Designing a minibinder against a DUF6916 domain-containing protein

The binder covered a largely hydrophobic stretch of beta strands on its target, a DUF6916 domain-containing protein from Pseudomonadota. Valines, phenylalanines and a proline made up much of this surface, along with several glutamates, neighboring loops and a small helical patch.

Target sequence: MSLPDKELFEAHIDDVFEIDFDGQNKSQCHIKEINTSTAPMVKQNSKQFSVVFLTAGPQVYEQGVYAVSHAKLGVFELFLVPVFGDEKEVHYEAVFT

Starting binder, 82 residues: GIVRKYIEDPILSRAYRYLGGIGVQIAPGENKEEKREYLREVRKELSDELYREVSRDILETLRRSGKEELAEKVEKIFEELR

Predicted starting complex, target first:
């Protein structure tokens, strides 16, 4: 039930994750970055962090709640928002409290 | 490259990330006041028009993907922020 905390994502920062965007095809992804100082409109340095996942392009999936899985961490649902995309790669960001 | 409303406008992108991400995380269970305060801060940075558009789009996304119960809970939170 609990989502991973920042330290758990950091321990697995070089690992492969998968995102299930459409219930049929899982996309392999990697952690591009983990951010601890987020937007100026929210409190800085609280428990809030974000994780940016990198997937292959060019397909950009719109925002949504998607199952993200990891071989050791299991499956968790995250609200992902596309924040970058070109022909080679797409980045999705999830914000954690 | 892909031109999408989420990518080209950093204010809009941040609105989706925080309203959607935090809203979805806290909607299923008991909300702590600290987390609601973060959403209020995000709300303050948006015009009424933009807030209404982003909140509607998030709810439509949830409903379109079959998450009607989650959408109802998130909608209550968004109504409180109006």
């Amino acid at each position: 039930m609990s989502l991973p905390d920042k330290e758990l994502f950091e321990a697995h920062i070089d690992d492969v994750f998968e995102i299930d965007f459409d219930g049929q095809n899982k996309s392999q992804c990697h952690i591009k970055e983990i951010n601890t100082s987020t937007a100026p409109m929210v409190k800085q340095n609280s428990k809030q962090f974000s994780v940016v996942f990198l997937t292959a392009g060019p397909q950009v999936y719109e925002q949504g709640v998607y199952a993200v899985s990891h071989a050791k961490l299991g499956v968790f649902e995250l609200f992902l928002v596309p924040v970058f995309g070109d022909e080679k790669e797409v980045h999705y960001e999830a914000v954690f409290t | 490259g892909i031109v999408r409303k989420y990518i080209e406008d950093p204010i809009l992108s941040r609105a989706y990330r925080y309203l959607g991400g935090i809203g979805v995380q806290i909607a299923p269970g008991e909300n702590k006041e600290e987390k609601r305060e973060y959403l209020r801060e995000v709300r303050k940075e948006l015009s009424d028009e933009l807030y209404r558009e982003v909140s509607r789009d998030i709810l439509e996304t949830l409903r379109r993907s079959g998450k009607e119960e989650l959408a109802e809970k998130v909608e209550k939170i968004f109504e409180e922020l109006r």

Every structure and outcome described here was computed, and none came from a binding experiment. In the starting model, the binder's first helix lay across the strands, and its N-terminal loop met the target around Pro82. Helix 2 reached target Met41 and Thr97, while helix 3 covered target Gln63 and Phe79. Each mutant was built from and compared with the reference, meaning the best design so far, initially the starting binder.

1. Y16F/Y38Q was disfavored by the calculation. In helix 1, Phe16 kept the tyrosine's packing against target Gln63 and Val81. In helix 2, Tyr38 had grazed target Val42 and Ser46, and glutamine made similarly faint contact with Ser46, Gln48 and Thr97. These small differences did not explain the loss, and the starting binder remained the reference.

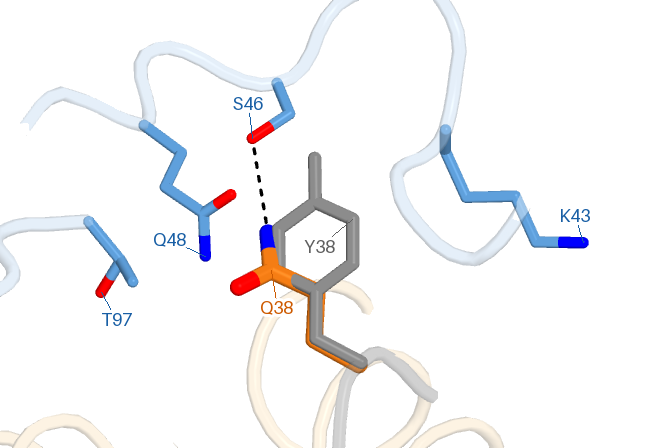
Y38Q near target Lys43, Ser46, Gln48 and Thr97, with the old side chain gray, the new one orange and target residues blue. Dashes in these pictures mark polar contacts in a single prediction; a bond that most other predictions lack is treated as absent in the text.

2. R17K/T61R gave stronger predicted binding and became the reference. Lys17 in helix 1 preserved the salt bridge to target Glu93 and added packing on Val95. In helix 3, Thr61 had hydrogen-bonded to target Gln63; the longer arginine bonded to that residue's backbone and paired with Glu62. Binder Ile7 exchanged packing on target Val83 and Phe84 for a backbone-to-backbone hydrogen bond with Pro82, and binder Tyr16 gained a bond to target Gln63 and contact with Phe79. The backbone bonds may have helped, but neither mutation was tested alone.

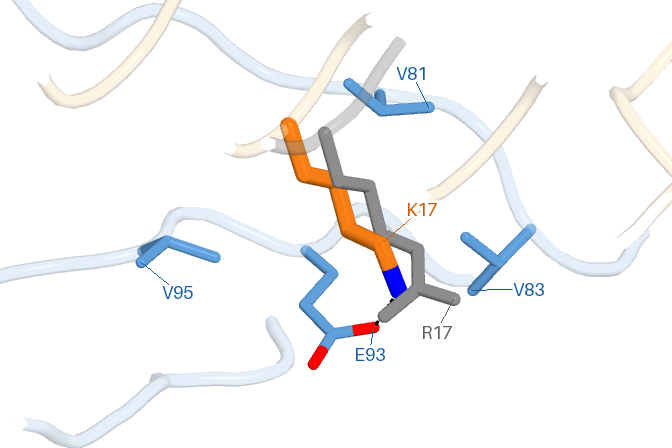
R17K beside target Val81, Val83, Glu93 and Val95.

3. R14E/K35R/Y38E was predicted to be severely damaging. Binder residue 14 moved from target Ala39 and Pro40 to Met41, and Glu38 lost the tyrosine's packing on target Val42, Asn45 and Thr97. Although Arg35 hydrogen-bonded to target Thr97, the pose shifted and binder Ile7 lost its backbone bond. Adding acidic groups against an already acidic target may have contributed.

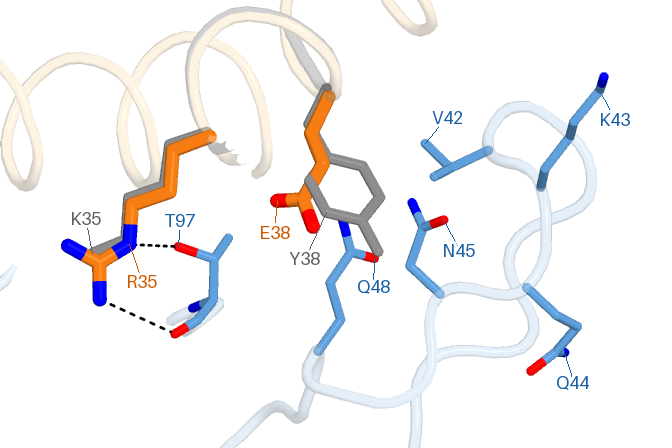
Y38E and K35R with target Val42, Asn45, Gln48 and Thr97.

4. I11Y/S13L left predicted binding about the same and was not kept. Both sites lay in helix 1. Position 11 made no lasting target contact with either side chain, while Leu13 settled against target Val83, which serine had only brushed. The extra hydrophobic contact brought no evident net benefit.

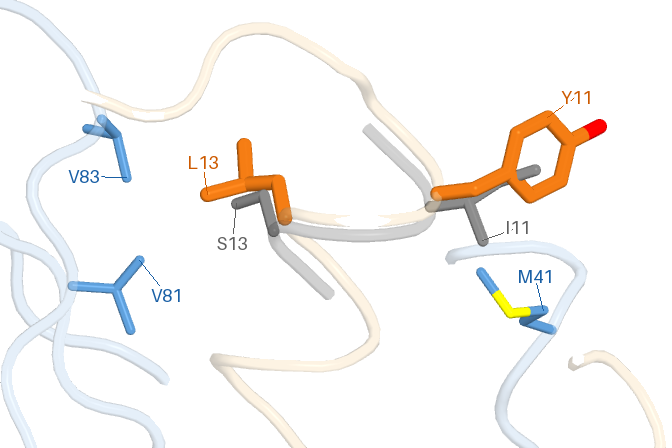
S13L and I11Y with target Met41, Val81 and Val83.

5. R4Y/E41Q was strongly disfavored. Arg4 in the N-terminal loop had no stable partner, whereas tyrosine lay against target Val60 and Pro82. Binder residue 41 stayed at the fringe of the interface. Binder Ile7 regained its packing on target Val83 and Phe84 but lost the backbone bond to Pro82, suggesting that the new contacts came at the price of a better loop arrangement.

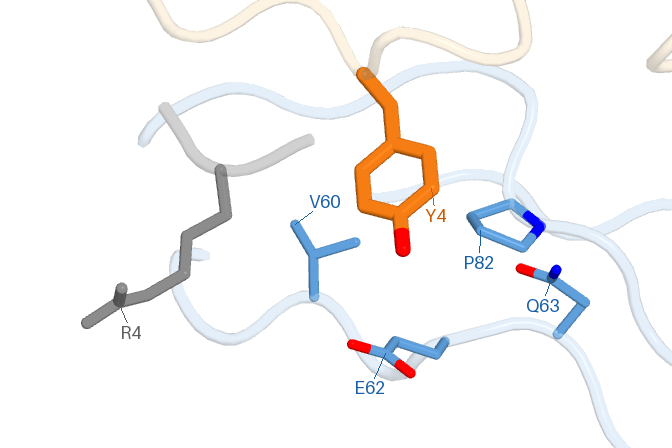
R4Y near target Val60, Glu62, Gln63 and Pro82, with the old binder laid onto the new pose.

6. R4K/Y6R/I58M was expected to be a much weaker binder. Tyr6 had covered the target strand from Pro82 to Gly85, and arginine left it for a salt bridge with target Glu62. Lys4 reached target Gly85, and Met58 kept isoleucine's contact with target Phe79. The binder shifted, again losing its Ile7 backbone bond. A charge pair was probably poor compensation for the loop's hold on the strand.

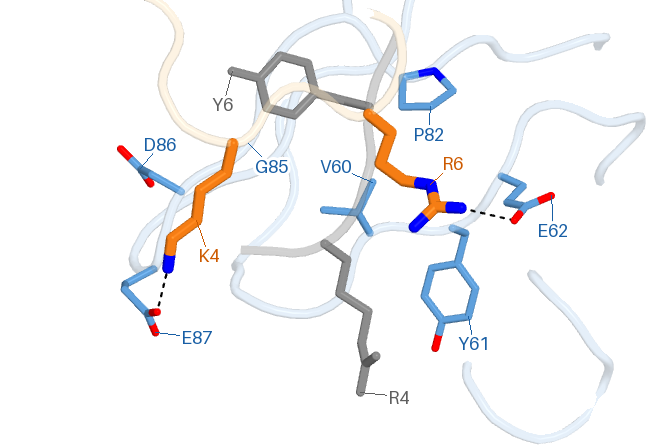
Y6R and R4K with target Val60, Glu62, Pro82 and Gly85.

7. R4Y/K5M/G20T made predicted binding far weaker. The mutant could not be placed reliably, so its contacts were unknown. In the reference, binder Arg4 had no steady partner, Lys5 skimmed target Val60 and Pro82, and Gly20 in helix 1 lay just within reach of target Phe79. A branched threonine might have crowded that spot or strained the helix, though the loop mutations could also have been responsible.

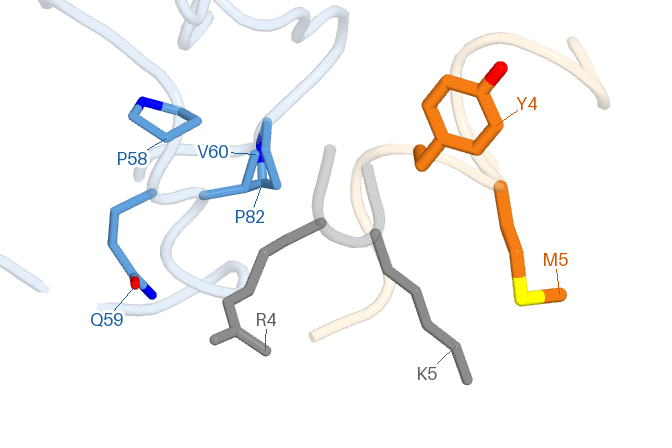
K5M and R4Y near target Pro58, Gln59, Val60 and Pro82, with the mutant laid onto the earlier design's pose.

8. Q25E/Y38F was predicted to be damaging. Gln25 in helix 1 had hydrogen-bonded to the backbone of target Val95. Glutamate lost that bond while retaining contact with target Leu3 and Thr97, plausibly because a carboxylate cannot donate a hydrogen bond as an amide can. Phe38 stayed against target Val42 and Asn45 but lost Thr97, so either mutation could have contributed.

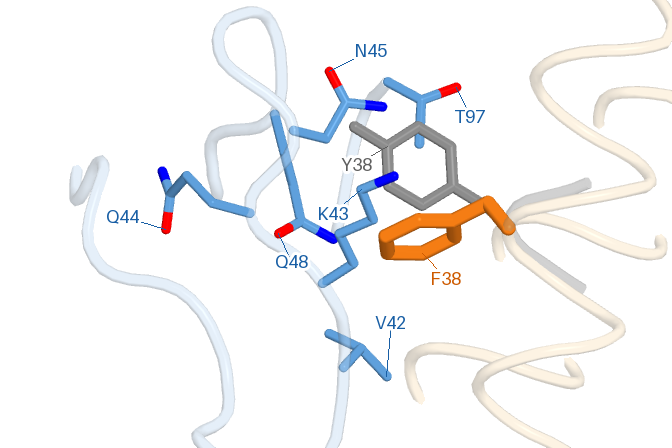
Y38F among target Val42, Asn45, Gln48 and Thr97.

9. G1S/P28R was favored by the calculation, and both mutations entered the reference. Position 1 remained off the interface. Pro28 in helix 1 had also lacked a partner, but arginine extended to target Glu77 and formed a salt bridge. Binder Val24 gained packing on target Val65, while binder Tyr16 lost its bond to target Gln63 and its contact with Phe79. The new charge pair was the likeliest cause, perhaps aided by removing proline from a helix.

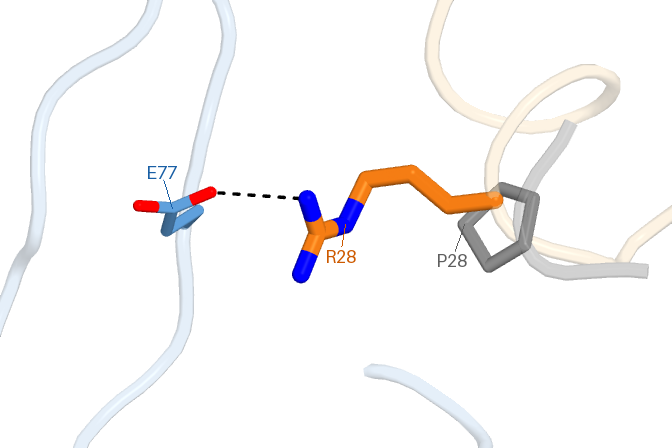
P28R beside target Glu77.

10. Y38F/L59V was predicted to be tolerated, with no gain, and the reference stood. Phe38 covered target Val42, Gln48 and Thr97 as tyrosine had, and binder position 59 made no steady target contact before or after. The hydroxyl thus seemed dispensable, which pointed toward Q25E as the liability in mutant 8.

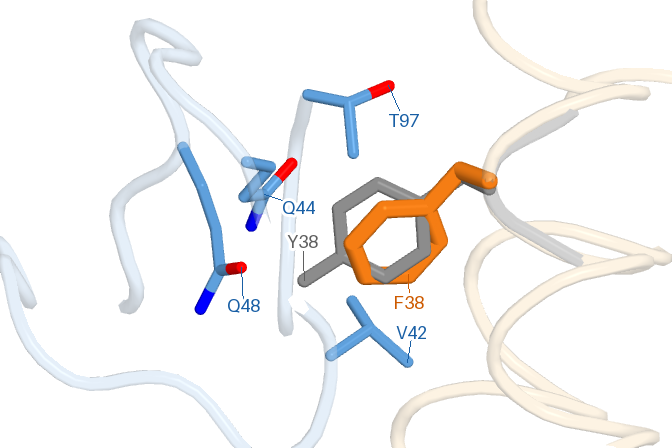
Y38F with target Val42, Gln44, Gln48 and Thr97.

11. Y6W/Y38F produced no clear change in predicted binding and was set aside. In this reference, binder Tyr6 rested only on target Pro82, and the larger indole extended over Val83, Phe84 and Gly85 as well. Binder Arg64 gained a salt bridge with target Glu62, while Phe38 lost contact with target Gln48. The effects may have been small or may have canceled.

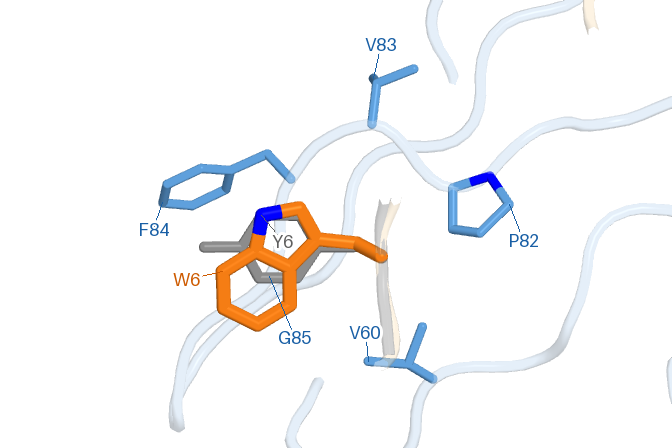
Y6W with target Val60 and Pro82 through Gly85.

12. G21Y/I58M was heavily disfavored, and no trustworthy complex emerged. Gly21 in helix 1 had sat close to target Phe79, against which binder Ile58 also packed. Glycine lets a helix approach a sheet closely, so a tyrosine there probably had too little room. I58M, also present in mutant 6, could not be cleared of blame.

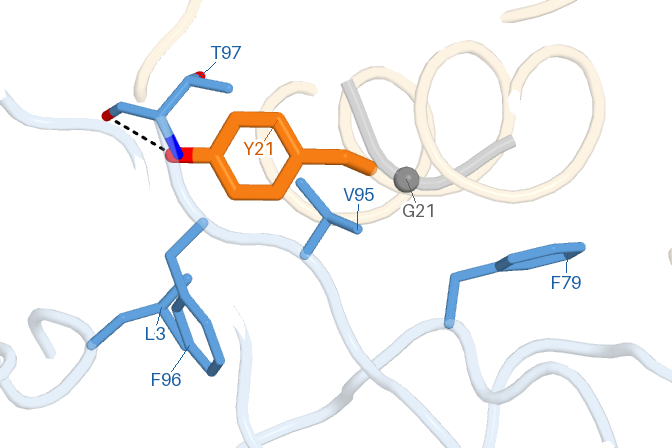
G21Y with target Leu3, Phe79, Val95, Phe96 and Thr97.

13. R4A/Y6W/K67Y was expected to bind about as well as the reference and was not adopted. Ala4, like arginine, had no steady partner. Trp6 again spread along the target strand, now hydrogen-bonding to the Gly85 backbone. In the loop after helix 3, Tyr67 kept lysine's packing on target Val65 but replaced its salt bridge to Glu77 with a hydrogen bond, possibly offsetting any gain.

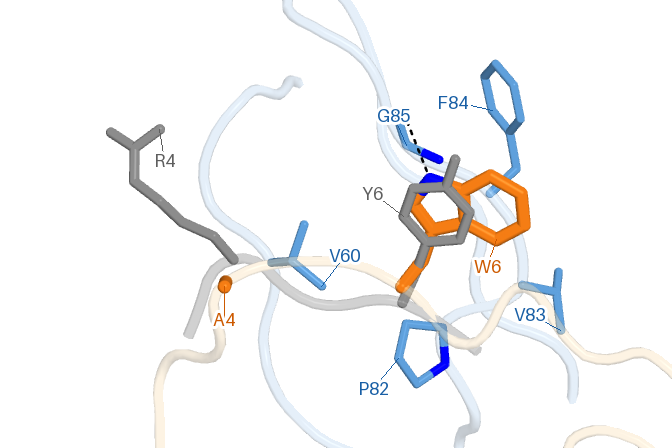
Y6W and R4A near target Val60 and Pro82 through Gly85.

14. R14K/V42F was neutral in the calculation, leaving the reference unchanged. Binder Arg14 had only a glancing contact with target Ala39, which lysine gave up. Binder position 42 in helix 2 engaged the target as neither valine nor phenylalanine, so little appeared to be at stake.

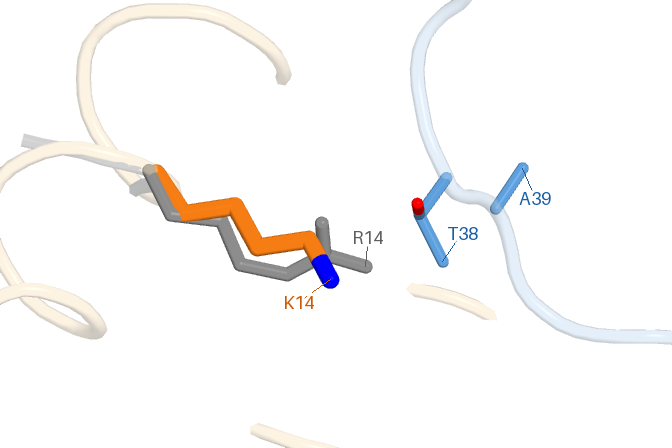
R14K near target Thr38 and Ala39.

15. S13H/I22A/Q25W was predicted to be very damaging and yielded no dependable binding geometry. In the reference, binder Ser13 grazed target Val83, Ile22 leaned on target Thr97, and Gln25 met target Leu3 and the Val95 backbone. Alanine presumably removed packing, while tryptophan put bulk where an amide had fitted, but the individual effects could not be separated.

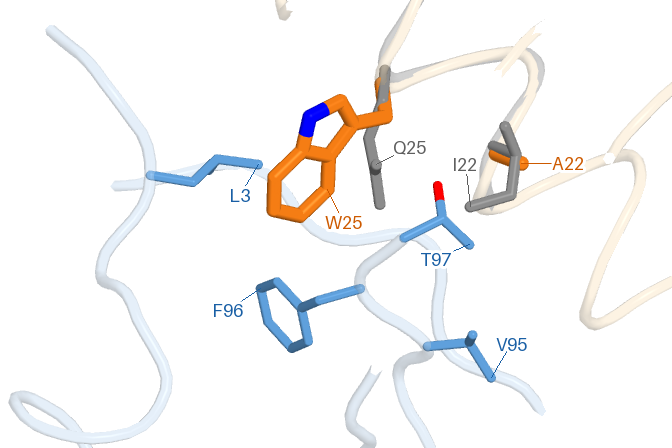
Q25W and I22A with target Leu3, Val95, Phe96 and Thr97.

16. Y6K/I7L/I22E weakened predicted binding. Lys6 lost the ring's contact with target Pro82, although Leu7 packed along target Pro82 to Phe84 more fully than isoleucine had. Glu22 exchanged packing on target Thr97 for a hydrogen bond, and nearby binder Gln25 came away from target Leu3. New contacts from binder Tyr18 did not rescue the mutant, suggesting that charged side chains suited one or both packing sites poorly.

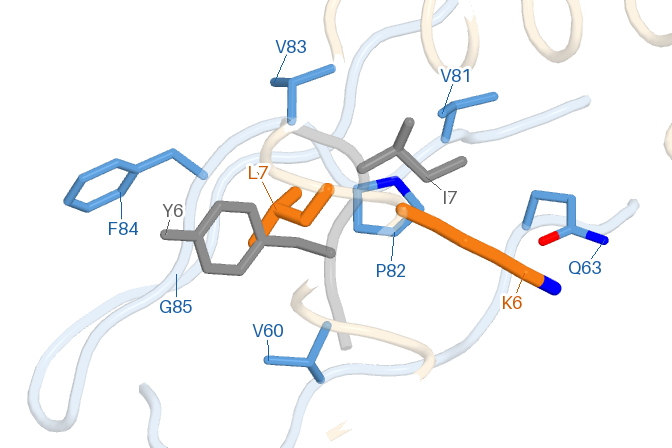
I7L and Y6K with target Val60, Gln63 and Val81 through Gly85.

17. K17E/R61N was predicted to be tolerated but offered no advantage and was not retained. Glu17 kept the packing on target Val81 and Val95, yet placed a like charge beside Glu93. Asn61 replaced the salt bridge to target Glu62 with a hydrogen bond and still bonded to the Gln63 backbone. Compensation may have come from binder Arg64 pairing with target Glu62, and from binder Tyr18 and Tyr38 bonding to target Gln48.

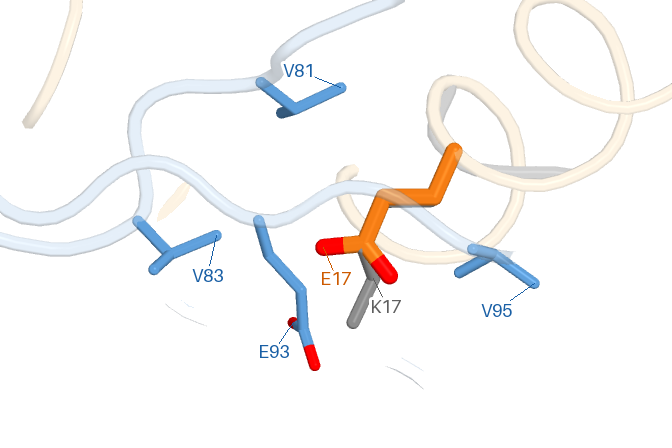
K17E beside target Val81, Val83, Glu93 and Val95.

18. Y6W/R14F/E68K was predicted to be advantageous and became the reference. Trp6 widened tyrosine's contact to span target Pro82 through Gly85 and bonded to the Gly85 backbone. Phe14 traded arginine's faint contact with target Ala39 for hydrophobic packing on Val42, while position 68 in helix 4 stayed off the interface. Binder Lys5 and Arg64 also engaged target Val60 and Glu62, respectively. Since earlier mutants containing Y6W had been neutral, Phe14 plausibly contributed, although no mutant isolated it.

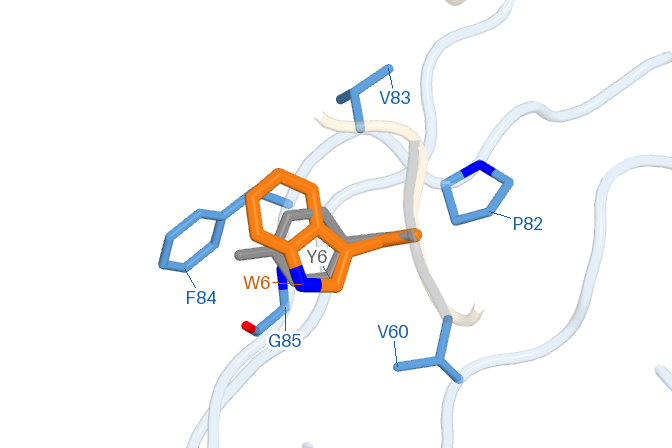
Y6W alongside target Val60, Pro82, Val83, Phe84 and Gly85.

Mutant 18 was the best design overall, carrying G1S/Y6W/R14F/K17 in place of Arg17, together with P28R/T61R/E68K. Its predicted binding was far stronger than that of the starting binder, and its interface was modelled with confidence.

Final binder: SIVRKWIEDPILSFAYKYLGGIGVQIARGENKEEKREYLREVRKELSDELYREVSRDILERLRRSGKKELAEKVEKIFEELR

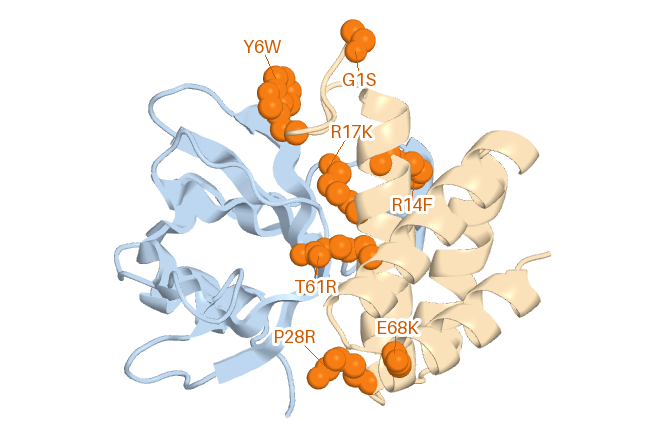
The final complex, with the target pale blue, the binder pale orange and side chains that differ from the start as orange spheres.

The predictions favored a binder whose first helix lay close against the target's hydrophobic strands. Binder Tyr16, Lys17, Tyr18 and Val24 covered target Val81, Val95 and Val65, and binder Ile58 covered target Phe79. The best design kept glycines at positions 20 and 21, a hydrophobic residue at 22, and an amide at 25 that could bond to the target backbone. Aromatic rings suited binder position 6, over the strand, and positions 14 and 38, against target Val42. The backbone bond from binder Ile7 to target Pro82 appeared worth preserving, since its loss repeatedly accompanied large setbacks.

Around this core, the favored designs placed binder Arg28 and Lys67 at target Glu77, Arg61 and Arg64 at target Glu62, and Lys17 at target Glu93, although the charges at 17 and 61 were jointly replaceable. The calculation disfavored combinations that enlarged either helix glycine, replaced Gln25, put charge at binder position 6 or 22, removed the ring at 38, or placed tyrosine at 4. Because mutations always came in groups, these preferences for individual positions remained inferences.